# Fitting a nanobody to a PRC-barrel domain protein

The surface this nanobody covers combines a loop bearing a tryptophan and a phenylalanine, several largely polar strands, and a second loop with exposed backbone and aliphatic side chains. It belongs to a PRC-barrel domain protein from Roseobacteraceae.

Target: MLIRLRDLQTLSVESTDGAHHQVADLLARRDGTDVTHVATRLRRWFEGQGCAIRAAAFGAPDLSANVWPAAISEAEAGDAGSDGPVAVLCAPDALPDPADVAAAEDGSALAYLSAAEGAPVTGADGEAAGTVLDLIVDTEKRRVAMIVVNSGPGGTAHQRVIPAEALSKIDWNAGDLHLSCDASQVGEAPDLHELGDRIEGHWYNRVLAYYGFG

Starting nanobody: QVQLQESGGGLVQAGGSLRLSCAASGGSSIIPNMGWFRQAPGKEREFVAASSISGIDTYYADSVRGRFTISRDNAKNTVYLEMNSLKPEDTAVYYCAAETLVRDSSGRLKWKVFWGQGTQVTVSS

In silico complex, binder last:
């Protein structure tokens, strides 16, 4: 399922025992597209903690019910370091530091995907292609599938989509994103409003075809 | 910086109703938690109600449960408090609160609470 990060951030995590937590953000490999964890906000309002939960525990989001089911109990979600593949790390009054989550896993550098908002995107020609507005996540494959950029030099804002395949350099945390194509190609790319309320596979294939990946 | 603007306070007779509104602007478009606190003269600020952005997770202080209803309009980044069966004990300044993630100087994402200026609710006998 292809879903905007912004929509995922509005979902409640539904635990196996019926408890609910708030989706806060996603962790990905800092220099790649693999989504590794869902960061959640647990427990009490205004006194809660942030927990990184392995993305493999999550099923298919249900936008009509505003839930993202996960194969965890409430106790497992809040008990970092418990046996099993579920909660990795929790932090009081904050999301866990990506470096600490990485150290608890395989040590590979991680970044929160929300850090990419507002990041400049640079074409292969060195010209500005726009700034990141949102990301589109493939929740089944657990990866960033596309980025959405505000591409509008000359005063007209457009929500252009760029497939992850077109990214030649990725640093989500520093906001350093480079394309394998020239910036001018983004200006005529498919617009997000052409994708409708649901981002279907044929739209993704149309985007790939525009950039020559398909 | 998230900025909060409350409205809907006023004077009402016991047993009456009021609807408070709080619109959030500035900062991130994602505000995971919004809610209400209140402070009566000579007392500490106390929790009233909160709602998550999904609207599934709502919480109420015991003193208002069954009388007050919290709701959100995420398109407007606005939280509402429907106050019914009001009592003189509900007289207070009502503060809107929003909790969101902010990046600190070290780059860490921390939960921060932003406060409105407050709106007076007075319930007369």
């Amino acid at each position: 399922m292809l879903i905007r990060l912004r929509d995922l951030q509005t979902l409640s995590v539904e635990s196996t025992d019926g408890a609910h937590h708030q989706v806060a953000d996603l962790l990905a490999r800092r220099d790649g597209t693999d989504v590794t964890h869902v960061a959640t906000r647990l427990r009490r309002w205004f006194e809660g903690q942030g927990c990184a939960i392995r993305a493999a525990a999550f099923g298919a989001p249900d936008l009509s019910a505003n839930v993202w089911p996960a194969a965890i109990s409430e106790a497992e979600a809040g008990d970092a370091g418990s046996d099993g593949p579920v909660a990795v790390l929790c932090a009081p009054d904050a999301l866990p530091d990506p470096a600490d989550v990485a150290a608890a896993e395989d040590g590979s550098a991680l970044a929160y995907l929300s850090a990419a908002e507002g990041a400049p995107v640079t074409g292969a020609d060195g010209e500005a292609a726009g700034t990141v507005l949102d990301l589109i996540v493939d929740t089944e494959k657990r990866r960033v599938a596309m980025i959405v950029v505000n591409s509008g030099p000359g005063g007209t804002a457009h929500q252009r989509v760029i497939p992850a395949e077109a990214l030649s350099k990725i640093d989500w945390n520093a906001g350093d994103l480079h394309l394998s194509c020239d910036a001018s190609q983004v200006g005529e790319a498919p617009d997000l409003h052409e994708l409708g309320d649901r981002i279907e596979g044929h739209w993704y294939n149309r985007v790939l075809a525009y950039y020559g990946f398909g | 910086q998230v900025q909060l603007q409350e409205s809907g306070g006023g004077l009402v007779q016991a047993g009456g109703s009021l609807r408070l509104s709080c619109a959030a602007s500035g900062g991130s478009s994602i505000i995971p938690n919004m809610g209400w606190f209140r402070q009566a003269p000579g007392k500490e600020r106390e929790f009233v109600a909160a709602s998550s952005i999904s609207g599934i997770d709502t919480y109420y202080a015991d003193s208002v449960r069954g009388r007050f209803t919290i709701s959100r309009d995420n398109a407007k980044n606005t939280v509402y408090l429907e106050m019914n069966s009001l009592k003189p004990e509900d007289t207070a300044v009502y503060y809107c609160a929003a909790e969101t993630l902010v990046r600190d100087s070290s780059g860490r994402l921390k939960w921060k609470v932003f406060w409105g200026q407050g709106t007076q609710v007075t319930v007369s006998s």

Residues are numbered sequentially along each chain, without an antibody numbering scheme. All structures and binding outcomes here are computed, and none is measured.

At the start, the binder's CDR2 lies against target Thr10, His20 and Asn66, while CDR3 reaches target Arg41 and the loop from Asp93 to Leu95. Residues from all three CDRs and the framework surround target Trp45 and Phe46. Each round makes replacements in the incumbent, the best design so far, and is judged against it.

## Round 1: Ser54Leu

With Ser54Leu, predicted binding comes out weaker than for the starting design. In CDR2, the serine lightly brushes target Thr10, Leu11, Ser12, Gln22 and Asn66. Leucine settles against Thr10, but binder Ile30 loses target Gln9 and binder Ile56 loses target His20. This mostly polar site may suit a small hydroxyl side chain better than a bulky hydrocarbon. The starting design stays.

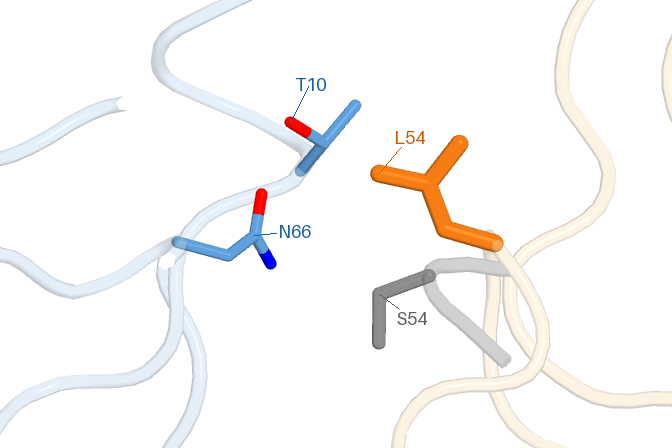
Ser54Leu near target Thr10 and Asn66, with the old binder laid onto the new pose, the old side chain gray, the new one orange and target residues blue. These views use one predicted model apiece and draw its polar contacts as dashes; the text follows the consensus of the predictions, so the two can differ.

## Round 2: Asn33Glu/Trp111Phe

According to the structural model, Asn33Glu/Trp111Phe increases binding to the target. In CDR1, Asn33 rests on target Trp45, whereas glutamate lies against target Phe46 and hydrogen bonds to its backbone.

In CDR3, Phe111 keeps the tryptophan's packing on target Arg41, Asp93 and Ala94, along with the backbone hydrogen bond to Asp93. It adds target Gly48, Gly50 and Leu95, so the smaller ring may seat more comfortably. Binder Ile53 also gains target Gln22. This round cannot divide the credit, and both replacements enter the incumbent.

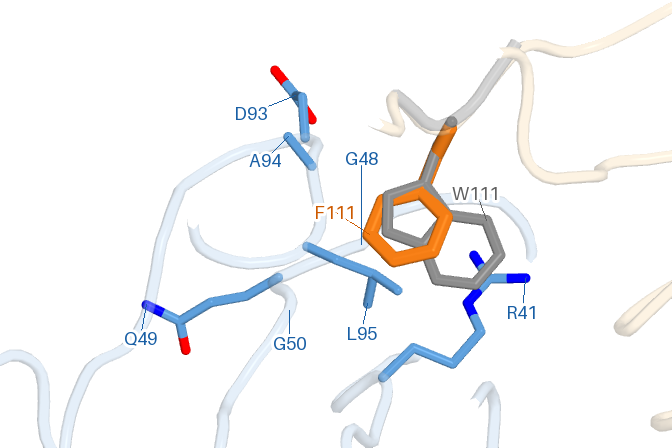
Trp111Phe among target Arg41, Gly48, Gly50, Asp93, Ala94 and Leu95.

## Round 3: Asp57Tyr

In this binder, Asp57Tyr reduces predicted binding. The CDR2 aspartate only grazes target Ser12 and His20. Tyrosine packs against both, reaches target Val67 and hydrogen bonds to the backbone of target Ala65.

Elsewhere the binder gains contacts with target Arg6 and Trp45, but its Ile30 leaves target Gln9, its Glu33 stops packing on target Phe46, and its Ser54 loses a backbone hydrogen bond to target Asn66. A locally better fit may come at the expense of the wider interface. Asp57 stays.

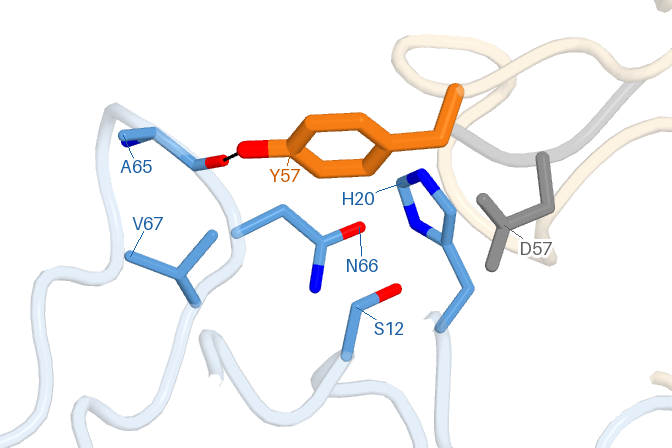
Asp57Tyr beside target Ser12, His20, Ala65 and Val67.

## Round 4: Ser52Thr/Arg108Lys

The Ser52Thr/Arg108Lys variant is expected to bind about as well as the incumbent. At CDR2 position 52, either side chain just skims target Gln22. In CDR3, arginine brushes target Ala91, Ala94 and Leu95, and lysine only the latter two. Binder Phe111 loses target Gly50. Conservative changes at such marginal contacts plausibly matter little, and neither is kept.

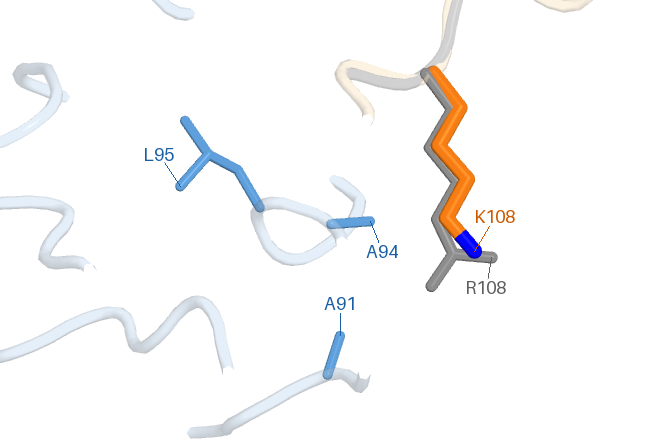
Arg108Lys near target Ala91, Ala94 and Leu95.

## Round 5: Ala50Asn/Ser52Thr

Carrying Ala50Asn/Ser52Thr, the binder is predicted to bind much like the incumbent. Ala50 in CDR2 makes slight contact with target Trp45 and Phe46, while asparagine packs against Trp45 and hydrogen bonds to it. Thr52 again skims target Gln22.

Binder Phe37, Ala97 and Glu99 gain contact with Trp45, but binder Tyr59 loses it, and binder Glu33 and Ala97 stop packing on Phe46. These exchanges appear to cancel, and the incumbent stands.

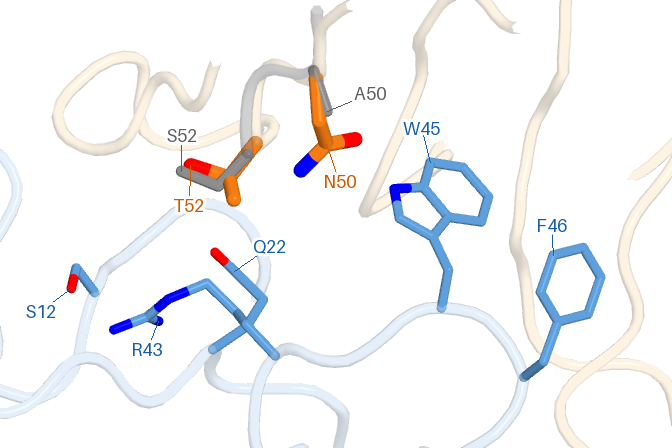
Ala50Asn/Ser52Thr with target Gln22, Trp45 and Phe46.

## Round 6: Gly55Leu/Arg108Lys

Applied to this binder, Gly55Leu/Arg108Lys is predicted to be beneficial for binding. Neither glycine nor leucine at CDR2 position 55 holds a lasting contact with the target. Lys108 trades the arginine's faint contacts for an equally faint one with target Asp97, and binder Ile53 loses target Gln22.

The contacts do not explain the gain. Leucine might restrict a loop that glycine leaves flexible, but it is not tested alone. Both replacements are carried forward.

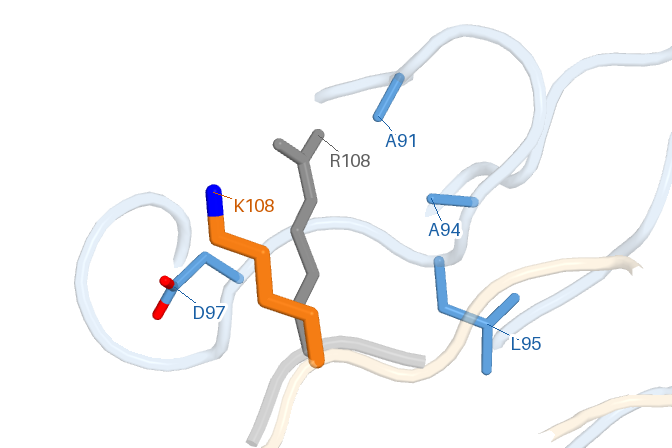
Arg108Lys near target Ala91, Ala94, Leu95 and Asp97.

## Round 7: Ser52Ala/Leu109Lys

With Ser52Ala/Leu109Lys, computed binding is weaker than for the incumbent. Ala52 remains marginal to target Gln22. In CDR3, Leu109 packs against target Leu95 and Tyr112 and forms a backbone hydrogen bond with Leu95. Lysine preserves all of this, adding a salt bridge to target Asp25 and a hydrogen bond to target Ser114.

The contacts alone would suggest a gain. The cost of stripping water from a charged group may outweigh the new bonds, although the lost hydroxyl at 52 could also matter. The pair is dropped.

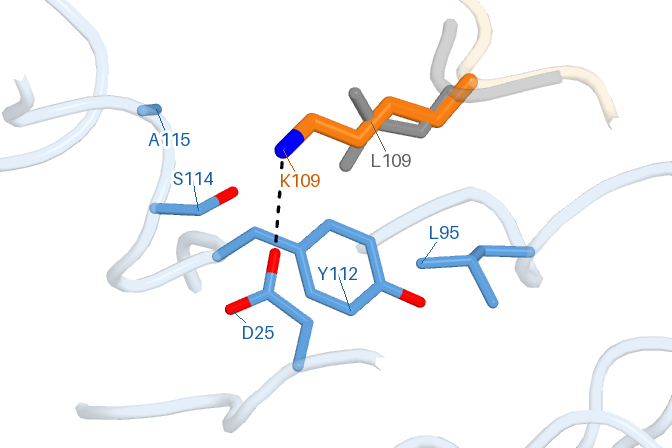
Leu109Lys with target Asp25, Leu95, Tyr112 and Ser114.

## Round 8: Ile30Leu/Ile56Asn

According to the structural model, Ile30Leu/Ile56Asn sharply decreases binding. In the incumbent, CDR1's Ile30 brushes target Arg6, Gln9 and Thr10, and CDR2's Ile56 packs against target Asn66. The variant cannot be placed reliably on the target, so its contacts are unknown. Losing nonpolar surface at 56 is the larger chemical change, but either replacement could be responsible. Both isoleucines stay.

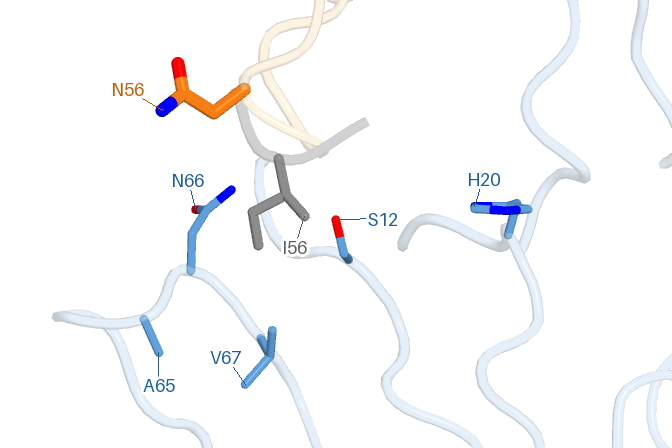
Ile56Asn near target Ser12, His20, Ala65, Asn66 and Val67.

## Round 9: Gly35Tyr

In this binder, Gly35Tyr lowers predicted binding. Gly35, at the end of CDR1, only grazes target Trp45, while tyrosine packs against target Phe46. Aromatic pairing is often favorable, and no lost contact elsewhere explains the result. The glycine may simply leave room that the target's rings need. It is retained.

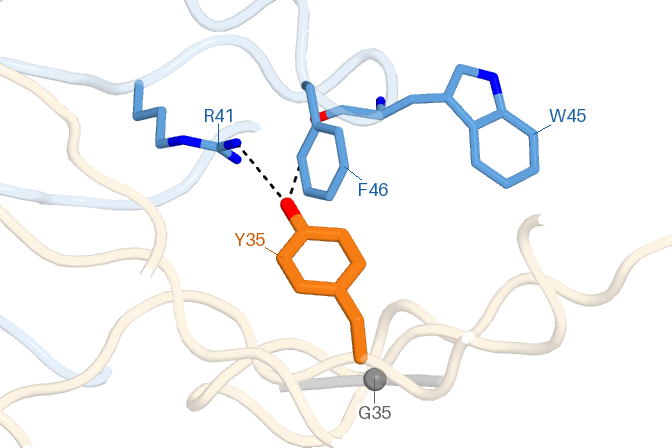
Gly35Tyr beside target Arg41, Trp45 and Phe46.

## Round 10: Phe111Trp

The Phe111Trp variant is expected to bind less tightly than the incumbent. Phenylalanine packs against target Arg41, Gln49, Gly50, Asp93, Ala94 and Leu95. Tryptophan keeps these and the backbone bond to Asp93, and adds target Gly48. Binder Ile53 and Lys110 also pick up target Gln22 and Ala94, respectively.

Touching more residues does not guarantee a better fit, and the larger ring may be cramped. This lone reversal suggests that Phe111 contributes to the gain in round 2, and it stays.

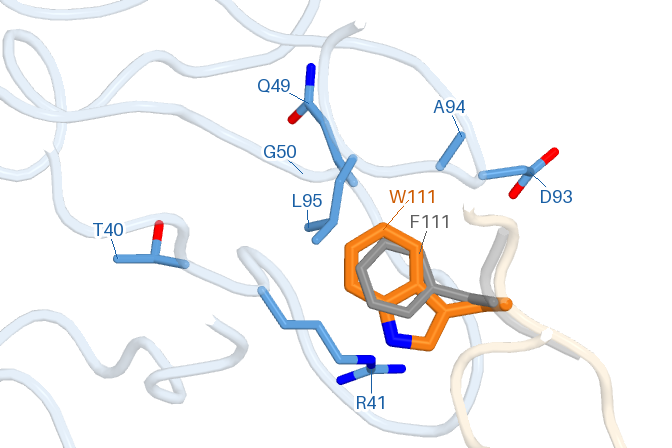
Phe111Trp among target Arg41, Gln49, Gly50, Asp93, Ala94 and Leu95.

## Round 11: Ser54Ala/Arg103Tyr

Carrying Ser54Ala/Arg103Tyr, the binder is predicted to bind far worse than the incumbent. Binder Ser54 now packs against target Ser12, and its backbone hydrogen bonds to target Thr10 and Asn66. Alanine keeps the Ser12 and Asn66 contacts but loses the bond to Thr10. In CDR3, Arg103 brushes target Ala115, and tyrosine brushes both Ala115 and Ser114.

The serine hydroxyl may help position the CDR2 backbone, though removing the charge at 103 could also contribute. Neither replacement is kept.

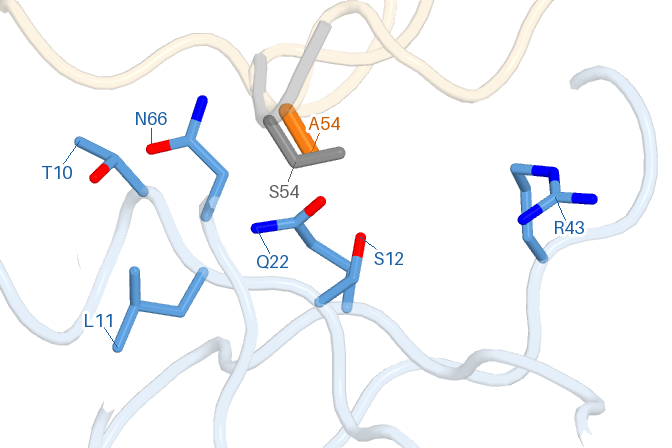
Ser54Ala with target Thr10, Ser12 and Asn66.

## Round 12: Ser54Asn/Ile56Ser

Applied to this binder, Ser54Asn/Ile56Ser is predicted to be strongly detrimental. Asn54 hydrogen bonds to target Ser12 and the backbone of target Asn66, but lacks the serine's backbone bond to target Thr10. Ser56 gives up the isoleucine's packing on Asn66 and finds no stable partner. The new polar contacts apparently cannot make up for these losses, and the incumbent stands.

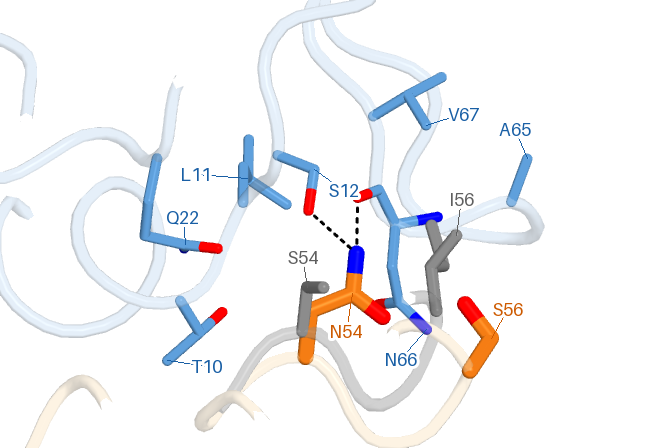
Ser54Asn/Ile56Ser near target Thr10, Ser12 and Asn66.

## Round 13: Ser52Asn/Phe111Trp

With Ser52Asn/Phe111Trp, modelled binding comes out weaker than for the incumbent. Asn52 turns a glancing contact with target Gln22 into a hydrogen bond. Trp111 holds target Arg41, Asp93 and Ala94 and gains Ala24, but gives up Gln49, Gly50 and Leu95. Binder Glu33 gains target Arg44, while binder Asp57 loses a hydrogen bond to target Ser12. Given round 10, tryptophan is the likelier cause, and both replacements are dropped.

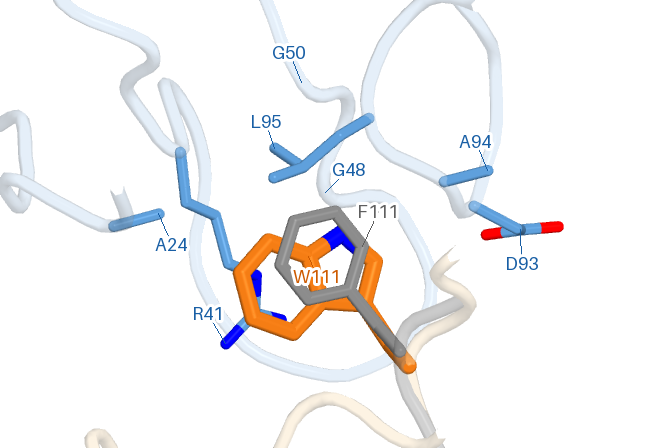
Phe111Trp with target Ala24, Arg41, Gly50, Asp93, Ala94 and Leu95.

## Round 14: Ile53Val/Ser54Pro

According to the structural model, Ile53Val/Ser54Pro greatly decreases binding. Val53 loses the isoleucine's packing on target Thr10, and its backbone bonds to target Gln22 instead. Pro54 packs against target Leu11 and Asn66, but both of the serine's backbone hydrogen bonds disappear, as does the bond from binder Asp57 to target Ser12.

Proline has no backbone NH and constrains the chain, so it may distort CDR2, though valine's share is unknown. The incumbent stays.

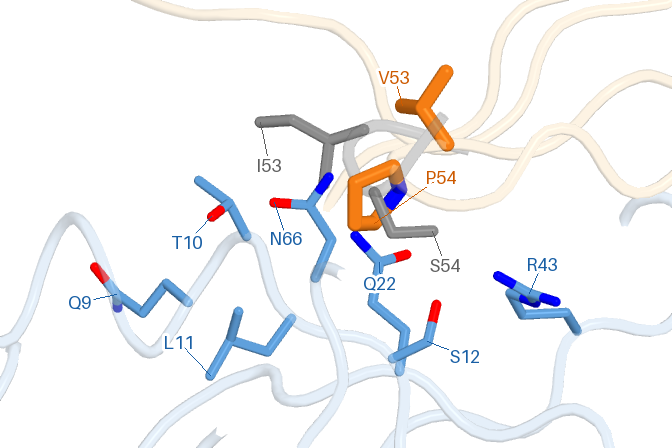
Ile53Val/Ser54Pro near target Thr10, Leu11, Gln22 and Asn66.

## Round 15: Glu33Leu

In this binder, Glu33Leu boosts predicted binding. In the incumbent, the CDR1 glutamate packs only against target Trp45. Leucine contacts target Arg43, Trp45 and Phe46 together. Framework Phe47 of the binder also gains Phe46, and binder Phe111 trades target Gly50 for Ala24.

A nonpolar side chain plausibly suits the aromatic rings and the arginine's aliphatic stem, without the cost of burying a carboxylate. Leu33 joins the incumbent.

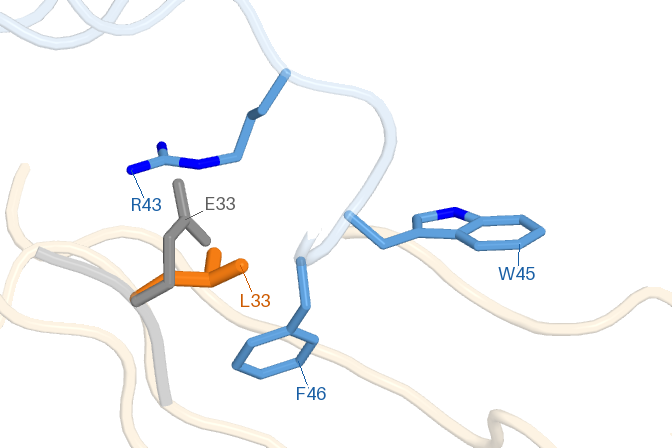
Glu33Leu against target Arg43, Trp45 and Phe46.

## Round 16: Phe111Trp

The Phe111Trp variant is predicted to bind less tightly than the new incumbent. Tryptophan retains the phenylalanine's contacts with target Ala24, Arg41, Asp93, Ala94 and Leu95, and adds Gly48. However, binder Leu33 loses target Arg43, and the hydrogen bonds from binder Ser54 to target Thr10 and binder Asp57 to target Ser12 disappear. Accommodating the larger ring may shift the binder slightly. Phe111 stays.

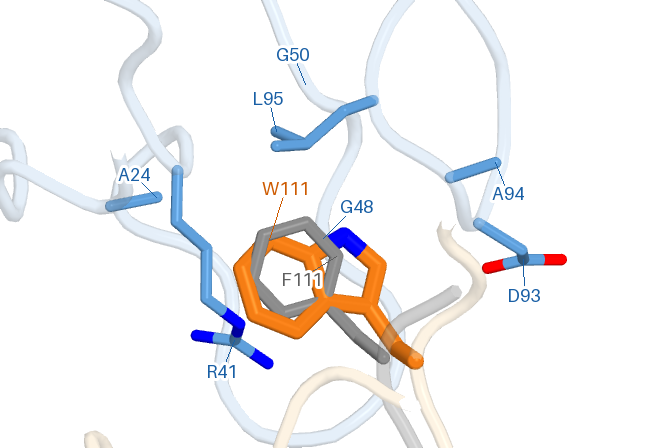
Phe111Trp among target Ala24, Arg41, Gly48, Asp93, Ala94 and Leu95.

## Round 17: Asp57Thr/Phe111Glu

Carrying Asp57Thr/Phe111Glu, the binder is expected to bind far worse than the incumbent. Asp57 hydrogen bonds to target Ser12 and packs against target His20, while Phe111 occupies the site between target Arg41 and the Asp93 loop. No reliable complex emerges for the variant. Glutamate removes the ring and would put a negative charge near Asp93, a plausible cause, but threonine may share the blame. Neither is kept.

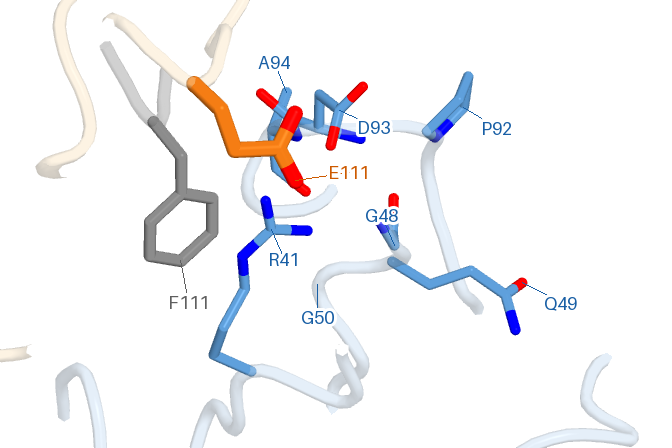
Phe111Glu near target Arg41, Gly50, Asp93 and Ala94, with the variant laid onto the earlier design's pose.

## What this target wants from a binder

The best design comes from round 15 and differs from the start by Asn33Leu/Gly55Leu/Arg108Lys/Trp111Phe. It is predicted to bind far better than the starting nanobody, with a confidently modelled interface.

Final nanobody: QVQLQESGGGLVQAGGSLRLSCAASGGSSIIPLMGWFRQAPGKEREFVAASSISLIDTYYADSVRGRFTISRDNAKNTVYLEMNSLKPEDTAVYYCAAETLVRDSSGKLKFKVFWGQGTQVTVSS

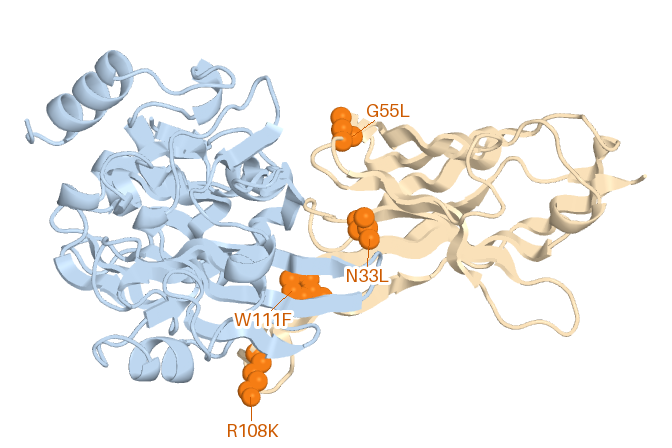
The whole final complex, with the target pale blue, the binder pale orange and side chains that differ from the start as orange spheres.

The predictions favor a largely nonpolar cradle for target Trp45 and Phe46. Binder Leu33 lines it together with Phe37, Phe47, Ala50, Tyr59, Ala97 and Val113, and glycine does better than tyrosine at 35. Alongside, binder Glu99 forms salt bridges with target Arg41 and Arg43, though it is never varied.

In CDR3, they favor phenylalanine over tryptophan at 111, and leucine at 109. These residues combine side-chain packing with backbone hydrogen bonds to target Asp93 and Leu95, respectively. Charged residues at either position appear only in paired replacements that lose ground.

In CDR2, they favor keeping the small, polar Ser54 bonded through its backbone to target Thr10 and Asn66, with isoleucines at 53 and 56 and aspartate at 57. Every variant that alters these positions fares worse, although most carry two changes. Leu55 and Lys108 help as a pair, for reasons the contacts leave unclear.

What the predictions discourage is adding bulk or polar groups merely to gain a local contact, especially when the packing and backbone bonds elsewhere give way.